Scientist: The surface this minibinder covers on deoxycytidylate deaminase takes in several strands, nearby loops and the N-terminal helix.

The target sequence is: MGFASLAATMSKDSTQVGAAIIGPGGEIRMTGYNGPPQRVEDRPERRERPAKYLYASHAEANAIAFAARNGIRTENCTMYVTHHPCSSCAKSIIQAGIRCVVIGSGTTSMPSEEFEAARQMFVEADVKIAKP

The 70-residue starting design is: SEEEEEFDRFILFAAAAQALYEKVRRNGSSAAALREFLESMPDDPASNREFRRLYRNARRQFRRFLEELQ

Folding the sequences together gives this model.
Amino acid sequence: MGFASLAATMSKDSTQVGAAIIGPGGEIRMTGYNGPPQRVEDRPERRERPAKYLYASHAEANAIAFAARNGIRTENCTMYVTHHPCSSCAKSIIQAGIRCVVIGSGTTSMPSEEFEAARQMFVEADVKIAKP
Amino acid sequence: SEEEEEFDRFILFAAAAQALYEKVRRNGSSAAALREFLESMPDDPASNREFRRLYRNARRQFRRFLEELQ
Repeated sequence: MGFASLAATMSKDSTQVGAAIIGPGGEIRMTGYNGPPQRVEDRPERRERPAKYLYASHAEANAIAFAARNGIRTENCTMYVTHHPCSSCAKSIIQAGIRCVVIGSGTTSMPSEEFEAARQMFVEADVKIAKP
Repeated sequence: SEEEEEFDRFILFAAAAQALYEKVRRNGSSAAALREFLESMPDDPASNREFRRLYRNARRQFRRFLEELQ
């Protein structure tokens, strides 16, 4: 496979999270994984709590920001993500015009209220939640 | 479930392939690692038909990226 080895070169976080923004035609428009922003130093001490909460960006947020940076429209797209979004990422997903979020098997260690709020906002904004 | 784990692996694969493509495009790095990585992809996952279709589309798209770099 080689996937785990390659992923380690991209995200050095102990929990590896990935996201992909897929267009209505099934094309990959942008991806992201968790980790510090580009050109921000990825120091070992910044991968540990509590510093990681300050320096690491979420995969969902990175995918959306990369799409914006590259002039790629995210309206009416589907986001495939390995872990349930937190409340902050749910807001970004909604504002990006994403209409469906397909959520894998992972759950981060955030309070349950984060996931409850995310689900509620998706329901209110008519963002479909699905499993693969 | 095993289907969810295959999905997770695919999403991480897609993110890794995109990151490699970006490094080659921006920095002029060799495409050899990306080519090797894409050649290591499994033929088809055992997951549902919708996921298999997405997987095949992604595979085709990344191979096109390699062609555009050359």

How do they meet?

Colleague: The binder's first helix makes most of the contacts, with helices 2 and 3 contributing others. All the structures and binding outcomes here are computed predictions, not measurements.

Scientist: Which way do D8->N and A16->N together shift affinity?

Colleague: Sharply downward, by prediction. In helix 1, D8 hydrogen-bonds to target S105 and touches T82, while A16 rests on target L6. The variant has no reliable pose. Losing the charge or putting an amide against leucine could be responsible. The start remains the working design.

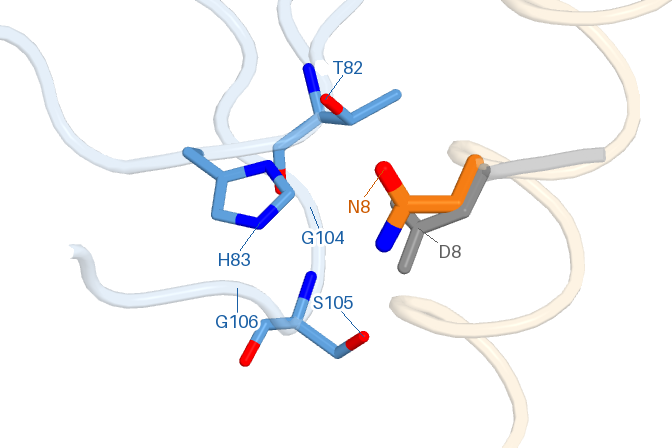
D8->N overlaid on the earlier pose near target T82 and S105, with the old side chain gray, the new one orange and target residues blue. Only one of the repeated predictions is pictured each time, with dashes for its possible hydrogen bonds; the text follows the consensus of the predictions, so the two can differ.

Scientist: Does the F7->M variant bind more tightly than the working design?

Colleague: Yes, it is predicted to, and the mutation is kept. Both side chains reach from helix 1 to target Y80, V102 and P132, but methionine trades G104 for I103. Binder E3 and E4 also gain contact with target P132. A flexible hydrophobic chain may fit here better than a rigid ring.

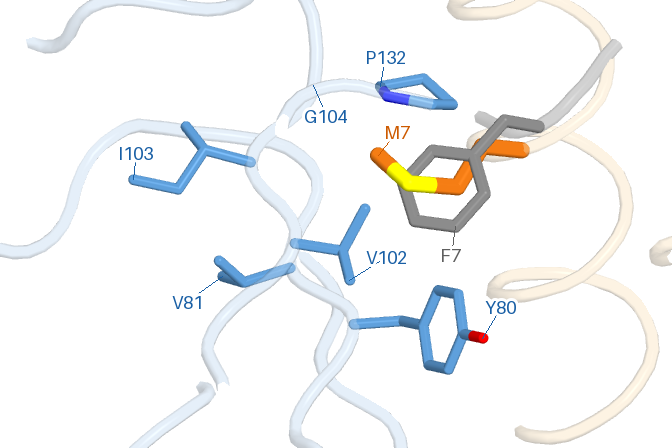
F7->M among target Y80, V102, I103, G104 and P132.

Scientist: Is binding diminished with R25->Q and Y55->F?

Colleague: No, predicted binding is enhanced, and both carry forward. R25 in helix 1 grazes target N70, whereas glutamine makes no lasting contact. Position 55 in helix 3 meets target F3 with either ring. Dropping the hydroxyl may suit that nonpolar neighbour, but neither mutation is tested alone.

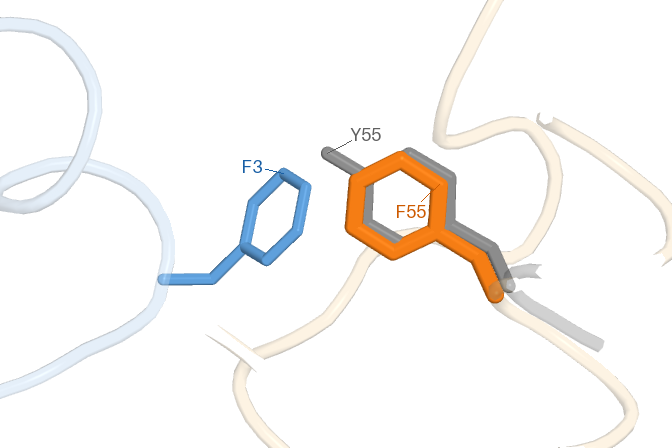
Y55->F beside target F3.

Scientist: Should Q61->Y count as a gain-of-binding mutation?

Colleague: No, it is expected to lose binding, so Q61 stays. Tyrosine still lies against target I28, but gives up glutamine's hydrogen bond to that residue's backbone, which probably helps secure helix 3.

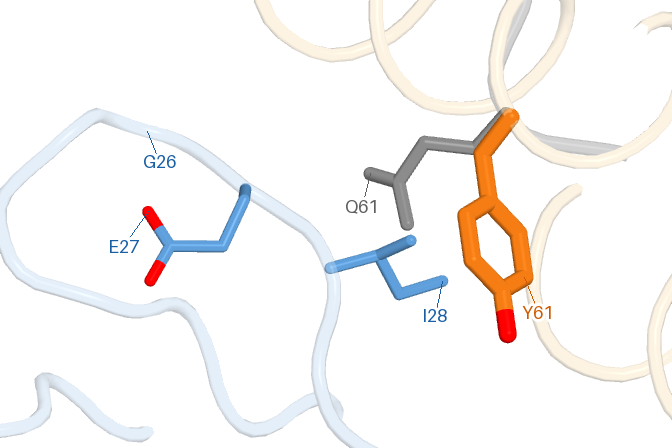
Q61->Y beside target G26, E27 and I28.

Scientist: What is the effect of F10->N with Q61->K?

Colleague: Negative, and strongly so in the prediction. F10 in helix 1 covers target I22 and I28, and Q61 bonds to the latter's backbone. No dependable pose emerges, and the pair is dropped. Asparagine would cover those isoleucines poorly, and lysine may not reproduce the bond.

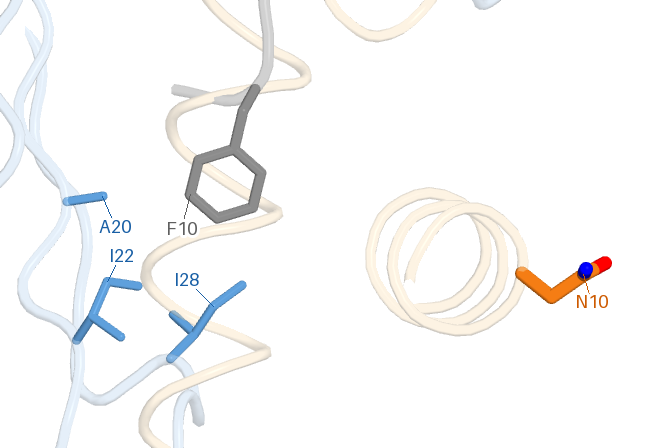
F10->N overlaid on the earlier pose near target I22 and I28.

Scientist: Is binding increased, decreased or unchanged by N57->L?

Colleague: Predicted binding is greatly decreased, so N57 stays. This helix 3 asparagine only brushes target G25 and G26, yet the leucine variant cannot be placed with confidence. Such light contacts don't explain the loss.

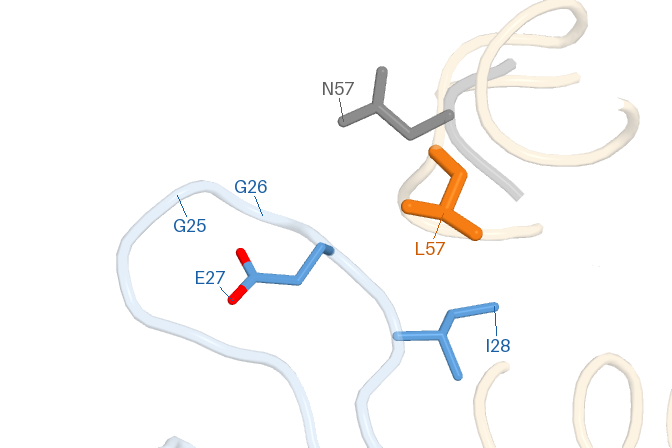
N57->L overlaid on the earlier pose near target G25 and G26.

Scientist: In which direction do M7->F and R9->A move affinity?

Colleague: Downward in the model, so neither is kept. Phenylalanine again touches target G104 instead of I103, and binder E3 and E4 lose target P132. Position 9 switches from target M10 to F3 and A7. This fits the earlier preference for methionine, though R9->A may contribute.

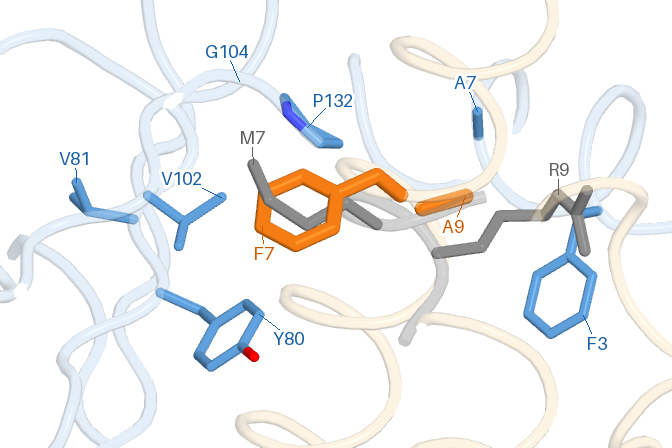
M7->F and R9->A with target F3, A7, Y80, V102 and P132.

Scientist: Does the design with F10->L and I11->Y bind more tightly?

Colleague: No, far less tightly by prediction, and it is discarded. I11 nestles against target G18, A19, Y80 and V81, while F10 covers target I22 and I28. The variant lacks a trustworthy pose. Tyrosine may be too bulky for the first site, or leucine too small for the second.

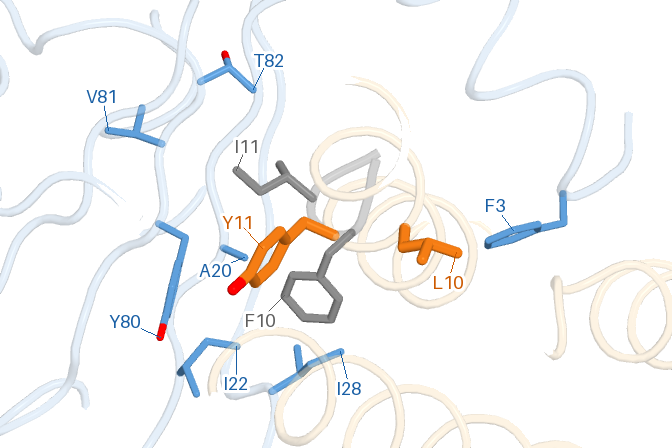
F10->L and I11->Y overlaid on the earlier pose near target I22, I28, Y80 and V81.

Scientist: Do N57->Y and A58->L diminish binding?

Colleague: Yes, modelled binding is diminished, and both are left behind. Tyrosine reaches target I28, but position 58, which sits against I28 as alanine, only skims it as leucine. The larger side chains may alter how helix 3 settles.

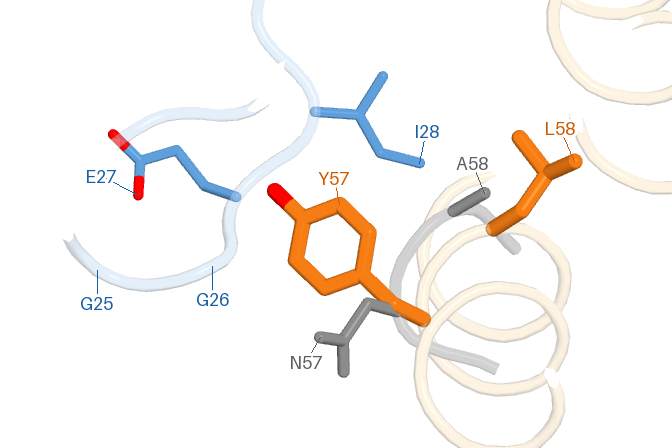
N57->Y and A58->L beside target G25 through I28.

Scientist: Is I11->T with L54->V a gain-of-binding design?

Colleague: No, it loses much of its predicted binding and is set aside. Both original residues touch target Y80, and L54 in helix 3 also meets target G26. No convincing pose results. The smaller replacements, one of them polar, plausibly leave this surface underfilled.

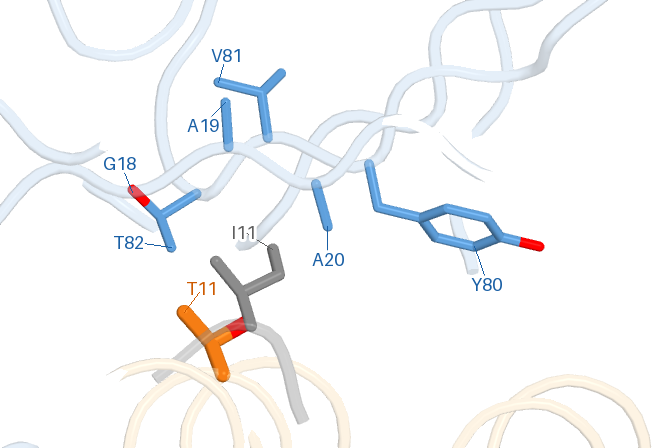
I11->T overlaid on the earlier pose near target G18, A19, Y80 and V81.

Scientist: Briefly, what is the effect of E3->A with E22->Y?

Colleague: Positive, as computed, and both join the working design. Position 3 keeps its contact with target P132. Farther along helix 1, E22 grazes target Q38, whereas tyrosine lightly touches target M30 and N70. Shedding charge near nonpolar residues may help, but the contacts don't show which mutation matters.

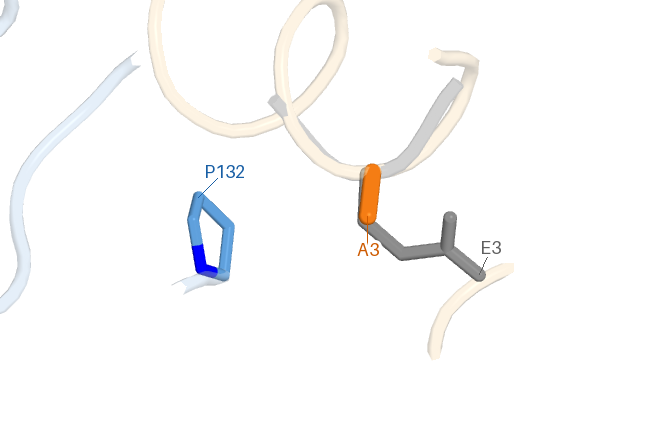
E3->A beside target P132.

Scientist: How would you classify the effect of A15->E?

Colleague: As a large predicted decrease, so it is rejected. A15 in helix 1 just reaches target T31, and the glutamate variant has no reliable placement. Burying a charge against that strand is probably costly.

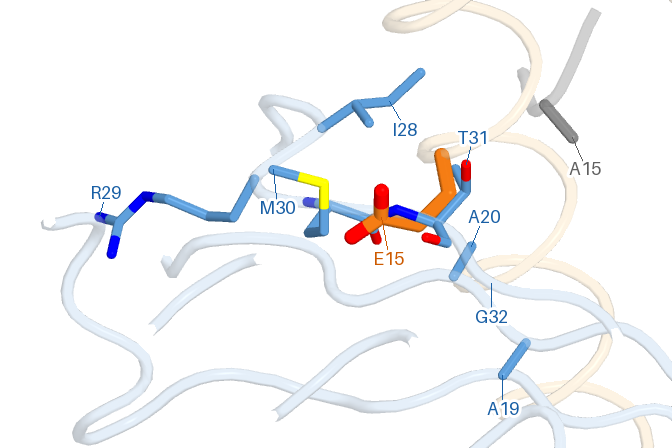
A15->E overlaid on the earlier pose near target M30, T31 and G32.

Scientist: Where does affinity go with L12->G and R63->F?

Colleague: Steeply downward in the prediction, and neither is retained. L12 leans on target A7, while R63 in helix 3 has no persistent target contact. The variant's pose is uncertain. Glycine removes a packing side chain and may loosen helix 1, though R63->F could also hurt.

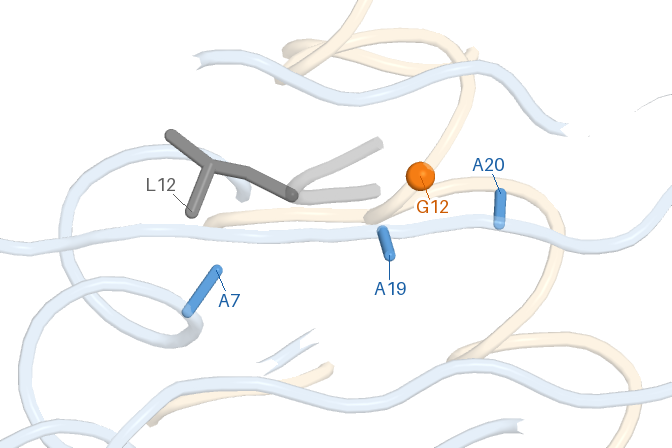
L12->G overlaid on the earlier pose near target A7, A19 and A20.

Scientist: Does N57->V make binding tighter?

Colleague: No, it is expected to be much weaker, and N57 remains. As with leucine, replacing the asparagine that skirts target G25 and G26 leaves no credible pose. Every replacement tried is more hydrophobic, so this loop may prefer a polar neighbour.

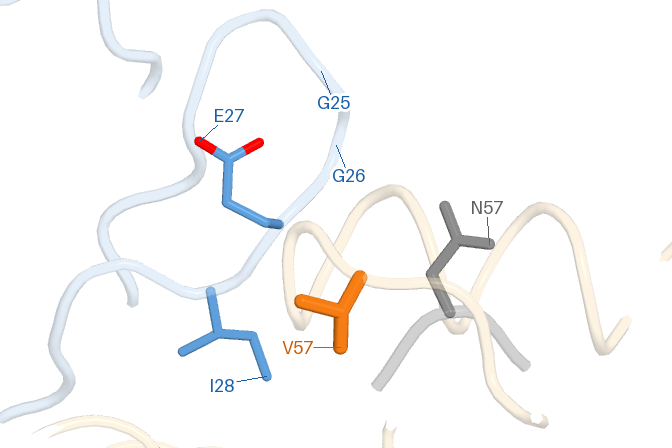
N57->V overlaid on the earlier pose near target G25 and G26.

Scientist: Is binding diminished in the L54->E variant?

Colleague: Yes, predicted binding falls greatly, so leucine stays. Glutamate swaps packing against target Y80 for a hydrogen bond to it, while binder F10 and A14 lose target I22 and I28, respectively. The bond apparently cannot repay the lost hydrophobic contact.

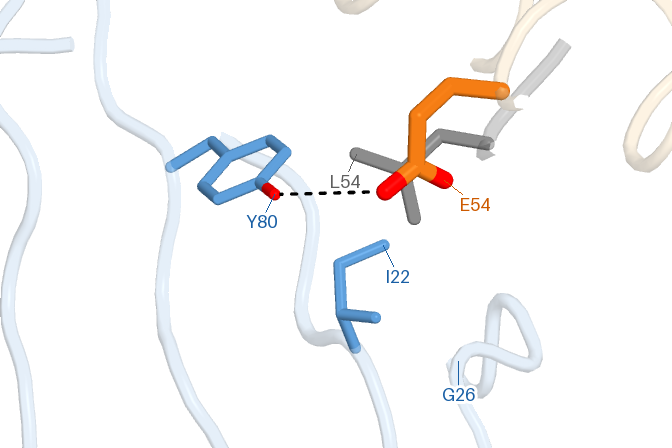
L54->E with target I22, G26 and Y80.

Scientist: Should E2->R with A15->I be considered a gain of binding?

Colleague: Yes, a gain is predicted, and both are kept. Position 2 has no stable target contact either way. Where alanine only grazes target T31, isoleucine presses against T31 and Y33, and binder R9 picks up target F3. Filling that space is the likelier cause, although the mutations are not separated.

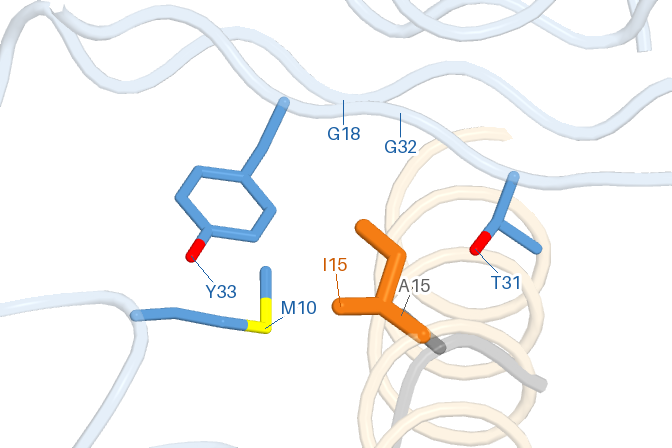
A15->I beside target T31, G32 and Y33.

Scientist: Which design comes out best overall?

Colleague: That one, with far better predicted binding than the start and a confidently modelled interface. It carries E2->R, E3->A, F7->M, A15->I, E22->Y, R25->Q and Y55->F.

Its sequence is: SRAEEEMDRFILFAIAAQALYYKVQRNGSSAAALREFLESMPDDPASNREFRRLFRNARRQFRRFLEELQ

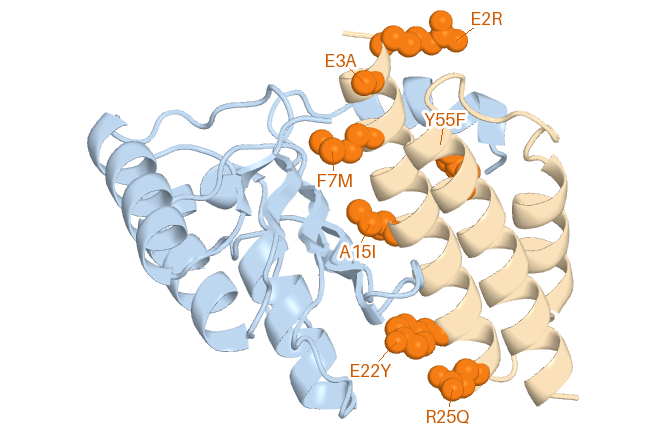
The final complex, with the target pale blue, the binder pale orange and side chains that differ from the start as orange spheres.

Scientist: So what does this target want from a binder?

Colleague: The predictions favor a hydrophobic face on helix 1: flexible M7 against target Y80, V102 and P132, aromatic F10 over target I22 and I28, I11 beside target A19 and Y80, and I15 on target T31 and Y33. On helix 3 they favor nonpolar L54 against target Y80, F55 on target F3, small A58 by target I28, polar N57 near the target's glycine loop, and Q61 bonding to the backbone of target I28.

They disfavor negative charge at binder positions 15 and 54, hydrophobic replacements at 57, and tyrosine at 61. Less certainly, since those mutations come in pairs, they also disfavor shrinking the side chains at 10, 11 and 12 or crowding position 11 with a ring.